Scientist: The target is an ArsR family transcriptional regulator: MARLTKNDDKPAITDPAALGVAADQASEFLKSLANPVRLRILCMLADGEATVGEITDRLAARQSLVSQHLALLRKDGLVSATRDGQSIRYALADIRVERLIGVLYETFCPRG

The starting design is a 63-residue minibinder: SESERLLRKTDRAIDRVEELAREIREKRKNGDDEEEIEELIDLFIATAAMAMSLFKEYVAVNQ

Where do they meet?

Colleague: The binder's first helix lies along target Arg96 and Arg99, forming salt bridges. Its second covers a largely hydrophobic surface including target Phe29, Leu78, Leu100 and Leu104. All structures and shifts in binding here are computed, not measured.

Scientist: What does L7D/I14Y/V17F do to the binder?

Colleague: Computed binding goes down sharply. These first-helix positions touched target Arg96, Arg99 and Leu100, and the mutant has no reliable placement. The new rings may be too bulky.

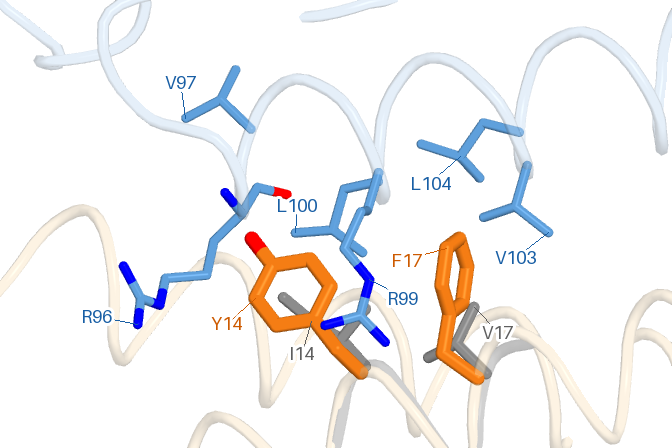
I14Y/V17F on the earlier pose near target Arg96, Arg99 and Leu100, with old side chains gray, new ones orange and target residues blue. These views use one predicted model apiece and draw its polar contacts as dashes; a bond that most other predictions lack is treated as absent in the text.

Scientist: And A49D/K56I?

Colleague: Predicted affinity increases. As the binder shifts, its second-helix position 49 moves from target Ala26 to Phe29 and Leu30, and position 56 from target Asp76 to Ser32. The helix may sit better, though neither change is isolated. This becomes the best design so far.

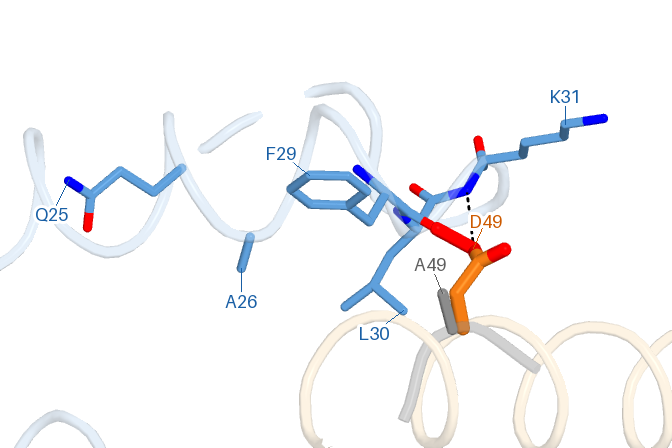
A49D beside target Ala26, Phe29 and Leu30.

Scientist: Building on that, D11R/I14E?

Colleague: Predicted affinity decreases greatly, with no dependable pose. Binder Asp11 paired with target Arg96, which arginine would probably repel, and glutamate puts charge where binder Ile14 lay against the target's arginines.

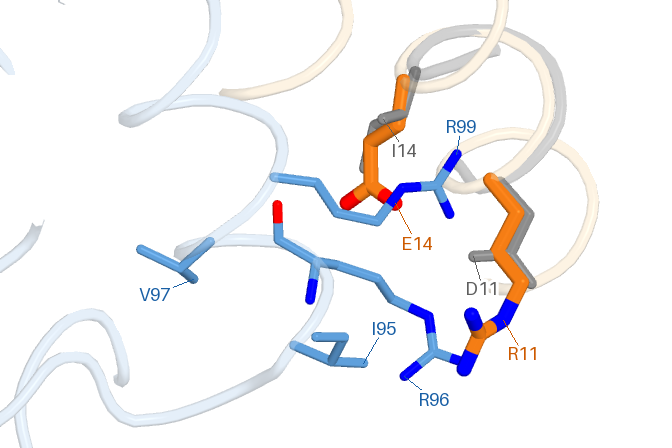
D11R/I14E on the earlier pose, near target Arg96 and Arg99.

Scientist: What about L7I/D15E/F55M?

Colleague: Computed binding goes far down, and placement is uncertain. Binder Leu7 touched target Arg96, Asp15 paired with target Arg99, and Phe55 nestled among target Leu78, Asp94, Arg96 and Val97. Charge and hydrophobic character are preserved, so shape may matter.

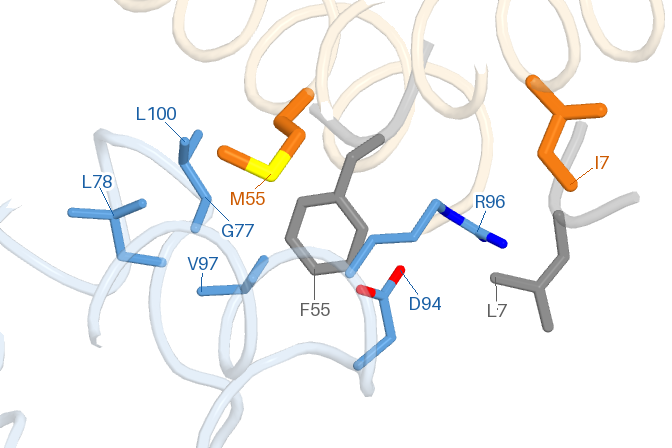
L7I/F55M with target Leu78, Asp94, Arg96 and Val97.

Scientist: How does V17W/R28S/F44Q fare?

Colleague: Predicted affinity decreases steeply, leaving no convincing pose. Binder Val17 touched target Leu100, Arg28 hydrogen-bonded to target Thr107's backbone, and Phe44 covered target Val103, Leu104, Thr107 and Phe108. Polar glutamine probably suits that greasy patch poorly.

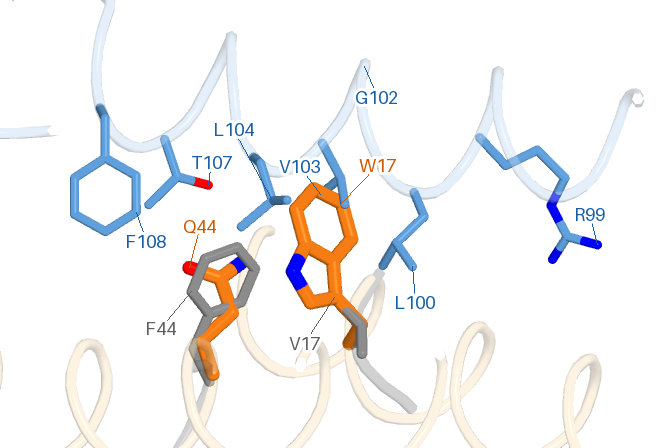
V17W/F44Q on the earlier pose, near target Leu100, Val103 and Leu104.

Scientist: And L7A/I41V/I45F?

Colleague: Computed binding is about unchanged, so these changes aren't kept. Binder positions 41 and 45 still touch target Phe108. Ala7 hardly reaches target Arg96, but binder Thr10 moves against it, perhaps compensating.

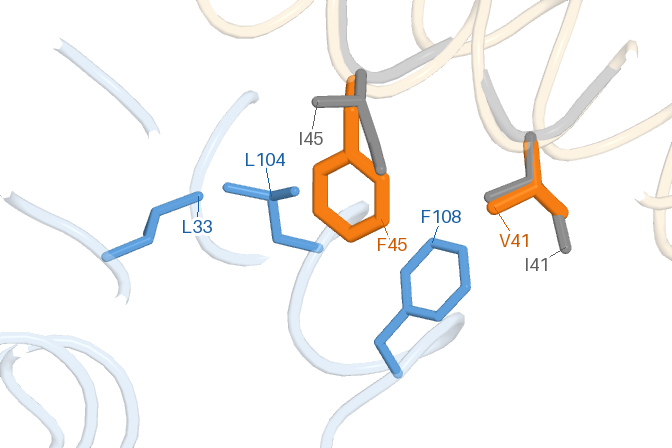
I41V/I45F near target Phe108, with the old binder overlaid on the new pose.

Scientist: What happens with F44P/M52E?

Colleague: Computed binding goes down heavily, without a credible pose. Proline removes binder Phe44's ring and may distort the second helix, while glutamate brings charge where binder Met52 met target Leu78 and Leu100.

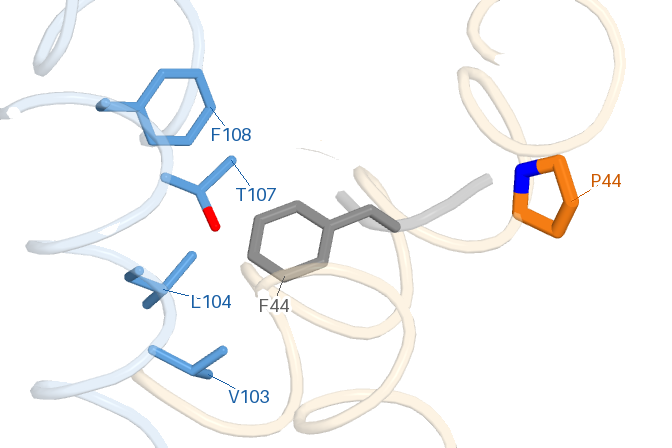
F44P on the earlier pose, facing target Val103, Leu104, Thr107 and Phe108.

Scientist: And L7A/R28V?

Colleague: Predicted affinity decreases sharply. Ala7 again only grazes target Arg96, Val28 loses the hydrogen bond to target Thr107, and binder Ile41 and Ile45 leave target Phe108. L7A was tolerated in another combination, so suspicion falls on R28V.

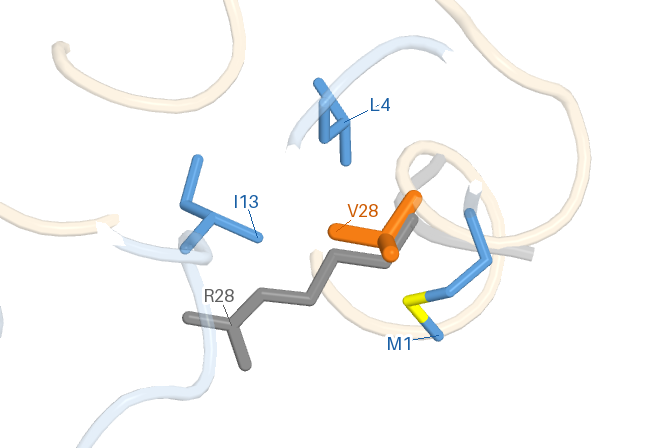
R28V near target Leu4, with the old binder overlaid on the new pose.

Scientist: What about R25H/R28P/I56L?

Colleague: Computed binding goes down. Binder position 25 loses a faint contact with target Glu106, and position 56 trades target Ser32 for Leu78. Pro28 gives up the bond to target Thr107 and may strain the first helix.

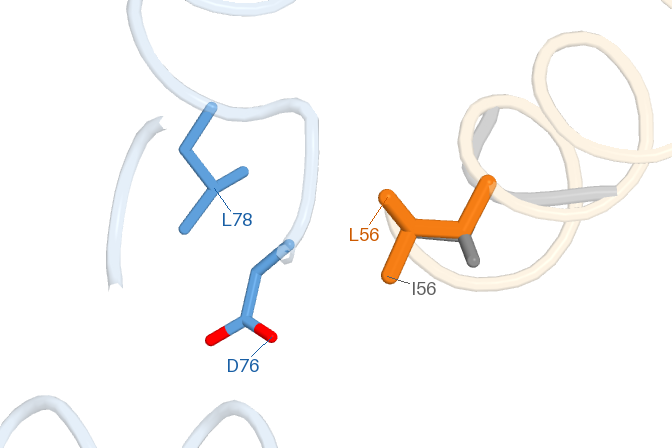
I56L near target Asp76 and Leu78, in the new pose.

Scientist: How about I41S/D42N/I45Y?

Colleague: Computed binding goes up. Binder positions 41, 44 and 45 release target Phe108, and Asn42 only brushes target Phe29. Tyr45, however, spreads across target Ala26, Phe29, Leu30 and Leu104. Its broad ring plausibly helps, though it isn't tested alone. All three changes join the best design so far.

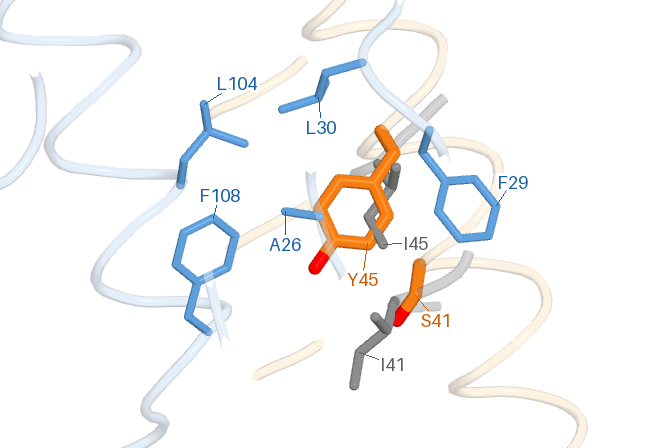
I41S/I45Y with target Ala26, Phe29, Leu30, Leu104 and Phe108.

Scientist: From there, L7V/R28I/D49T?

Colleague: Predicted affinity decreases greatly. In the best design so far, binder Asp49 hydrogen-bonds to target Ser32 and the backbone of Lys31, whereas Thr49 merely rests against target Phe29. That loss is the likeliest cause, since Val7 retains target Arg96 and binder position 28 already lacked a stable contact.

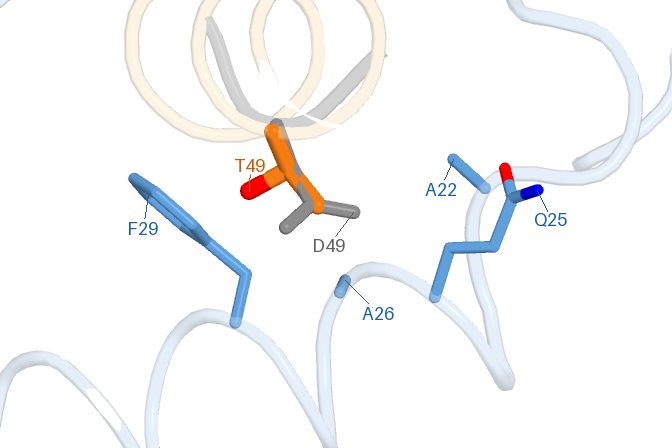
D49T near target Ala26 and Phe29, in the new pose.

Scientist: And I14V/K29E?

Colleague: Computed binding goes far down. Binder position 14 slips from target Arg96 toward Leu100, keeping Arg99, and binder Tyr45 loses target Phe29. Binder position 29 has no lasting contact either way, so the smaller valine may be responsible, although charge reversal could contribute.

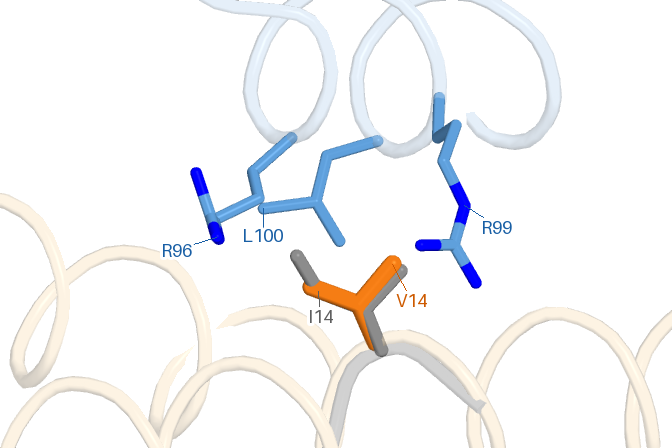
I14V near target Arg96, Arg99 and Leu100, in the new pose.

Scientist: What does L7E/D11N do?

Colleague: Predicted affinity decreases steeply. Glu7 swaps packing for a salt bridge with target Arg96, while Asn11 loses its predecessor's. The shifted binder also loses contacts with target Phe29 and Lys75, suggesting that the acid's location matters.

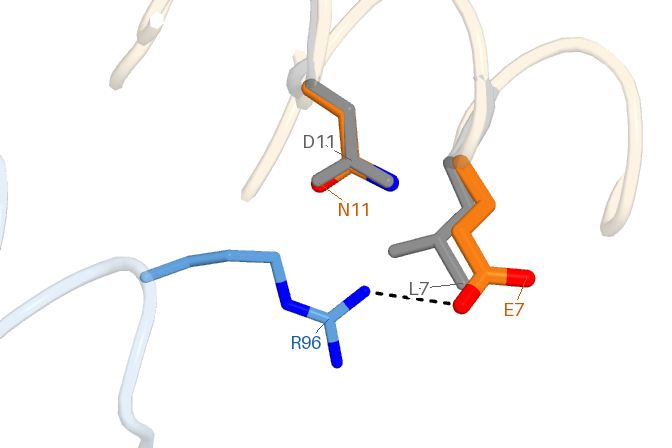
L7E/D11N around target Arg96, in the new pose.

Scientist: And A48R/F55W?

Colleague: Computed binding goes down sharply. Arg48, like the alanine, scarcely meets the target, and Trp55 loses target Leu78. Despite new contacts elsewhere, binder Val17 leaves target Leu100, and Phe44 leaves target Leu104 and Thr107. The added bulk may displace the binder.

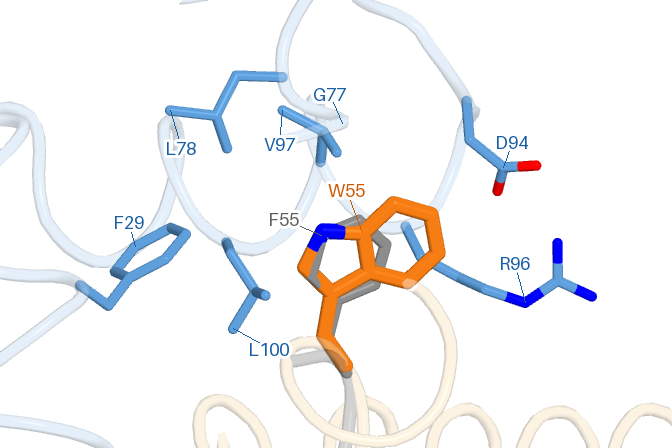
F55W near target Leu78, Asp94, Arg96 and Val97, in the new pose.

Scientist: What about D11P/V17M/V59A?

Colleague: There is a large decrease in predicted affinity, and no trustworthy pose. Proline removes the salt bridge to target Arg96 and may bend the first helix. The replaced valines touched target Leu100 and Gly77, but their share is unclear.

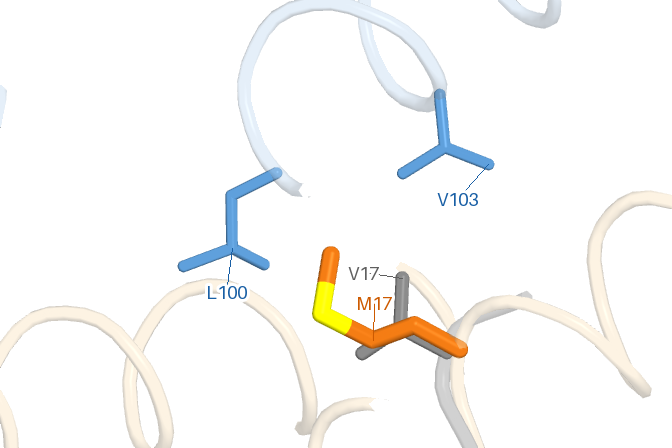
V17M on the earlier pose, beside target Leu100 and Val103.

Scientist: How does K29R/F44S fare?

Colleague: Predicted affinity decreases. Binder position 29 remains without a stable contact. Phe44 covered target Val103, Leu104 and Thr107, whereas little Ser44 just skims Val103, so lost hydrophobic packing is the probable cause.

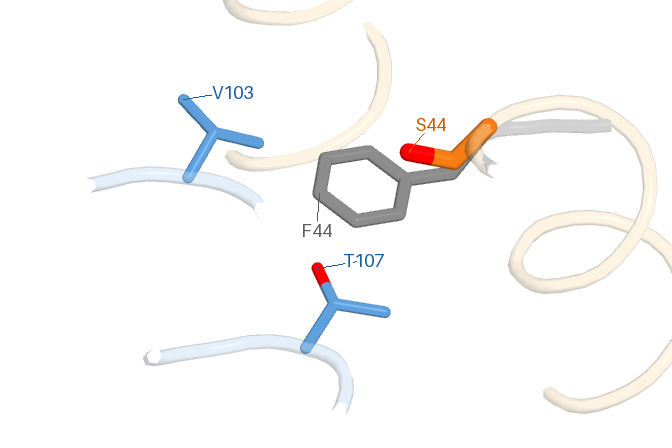
F44S near target Val103 and Thr107, in the new pose.

Scientist: And D11G/I56T?

Colleague: Computed binding goes down heavily, with placement unresolved. Glycine cannot pair with target Arg96, and threonine replaces the isoleucine now lying against target Asp76. Both may also loosen their helices.

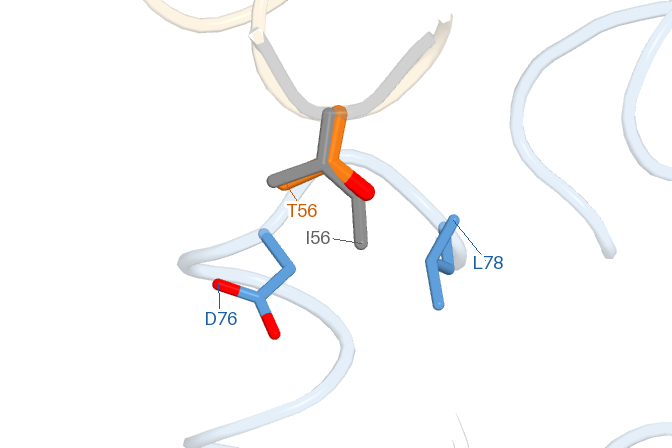
I56T on the earlier pose, near target Asp76 and Leu78.

Scientist: What happens with D11E/F44Y?

Colleague: Predicted affinity decreases greatly, and no reliable pose shows why. The longer acid might misalign with target Arg96, or tyrosine's hydroxyl might fit poorly beside target Val103 and Leu104.

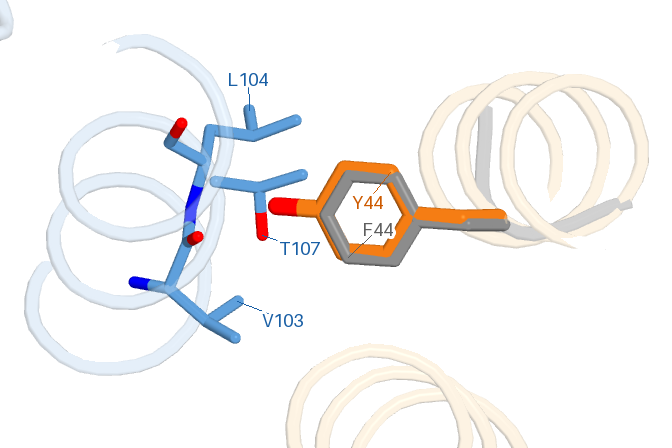
F44Y on the earlier pose, facing target Val103, Leu104 and Thr107.

Scientist: And R25K/Q63F?

Colleague: Computed binding goes far down, without a settled pose. Lys25 keeps the positive charge that sat near target Arg111, and phenylalanine replaces the terminal glutamine that hydrogen-bonded to target Lys75's backbone. Those contacts hardly explain so large a drop.

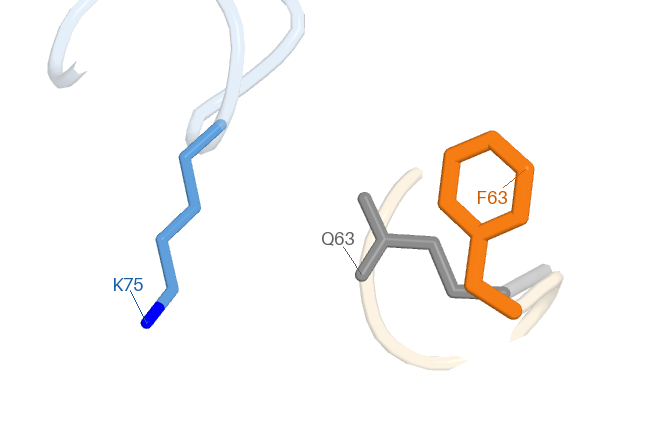
Q63F on the earlier pose, beside target Lys75.

Scientist: Which design is best overall?

Colleague: The one carrying I41S/D42N/I45Y/A49D/K56I, with predicted affinity far above the start: SESERLLRKTDRAIDRVEELAREIREKRKNGDDEEEIEELSNLFYATADMAMSLFIEYVAVNQ

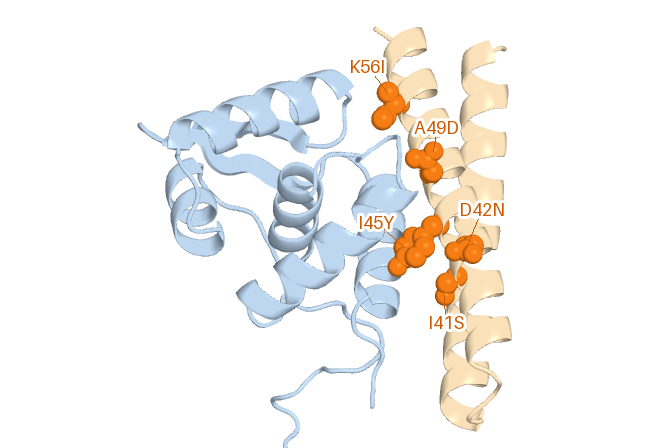
The final complex, with the target pale blue, the binder pale orange and changed side chains as orange spheres.

Scientist: So what does this target want?

Colleague: On the binder's first helix, the predictions favor acids, Asp11, Asp15 and Glu18, facing target Arg96 and Arg99, with aliphatic Leu7, Ile14 and Val17 alongside. On the second, they favor aromatic Phe44, Tyr45 and Phe55, plus Met52, over the hydrophobic surface, and Asp49 hydrogen-bonding to the target loop at Lys31 and Ser32. Binder Ile56, Val59 and Gln63 line target Lys75 to Gly77.

Because changes came in groups, individual roles are inferred. Still, computed binding goes down in every mutant replacing binder Asp11 or Phe44, even conservatively. The predictions also argue against helical prolines, extra bulk at binder positions 17 and 55, and charge in place of Met52.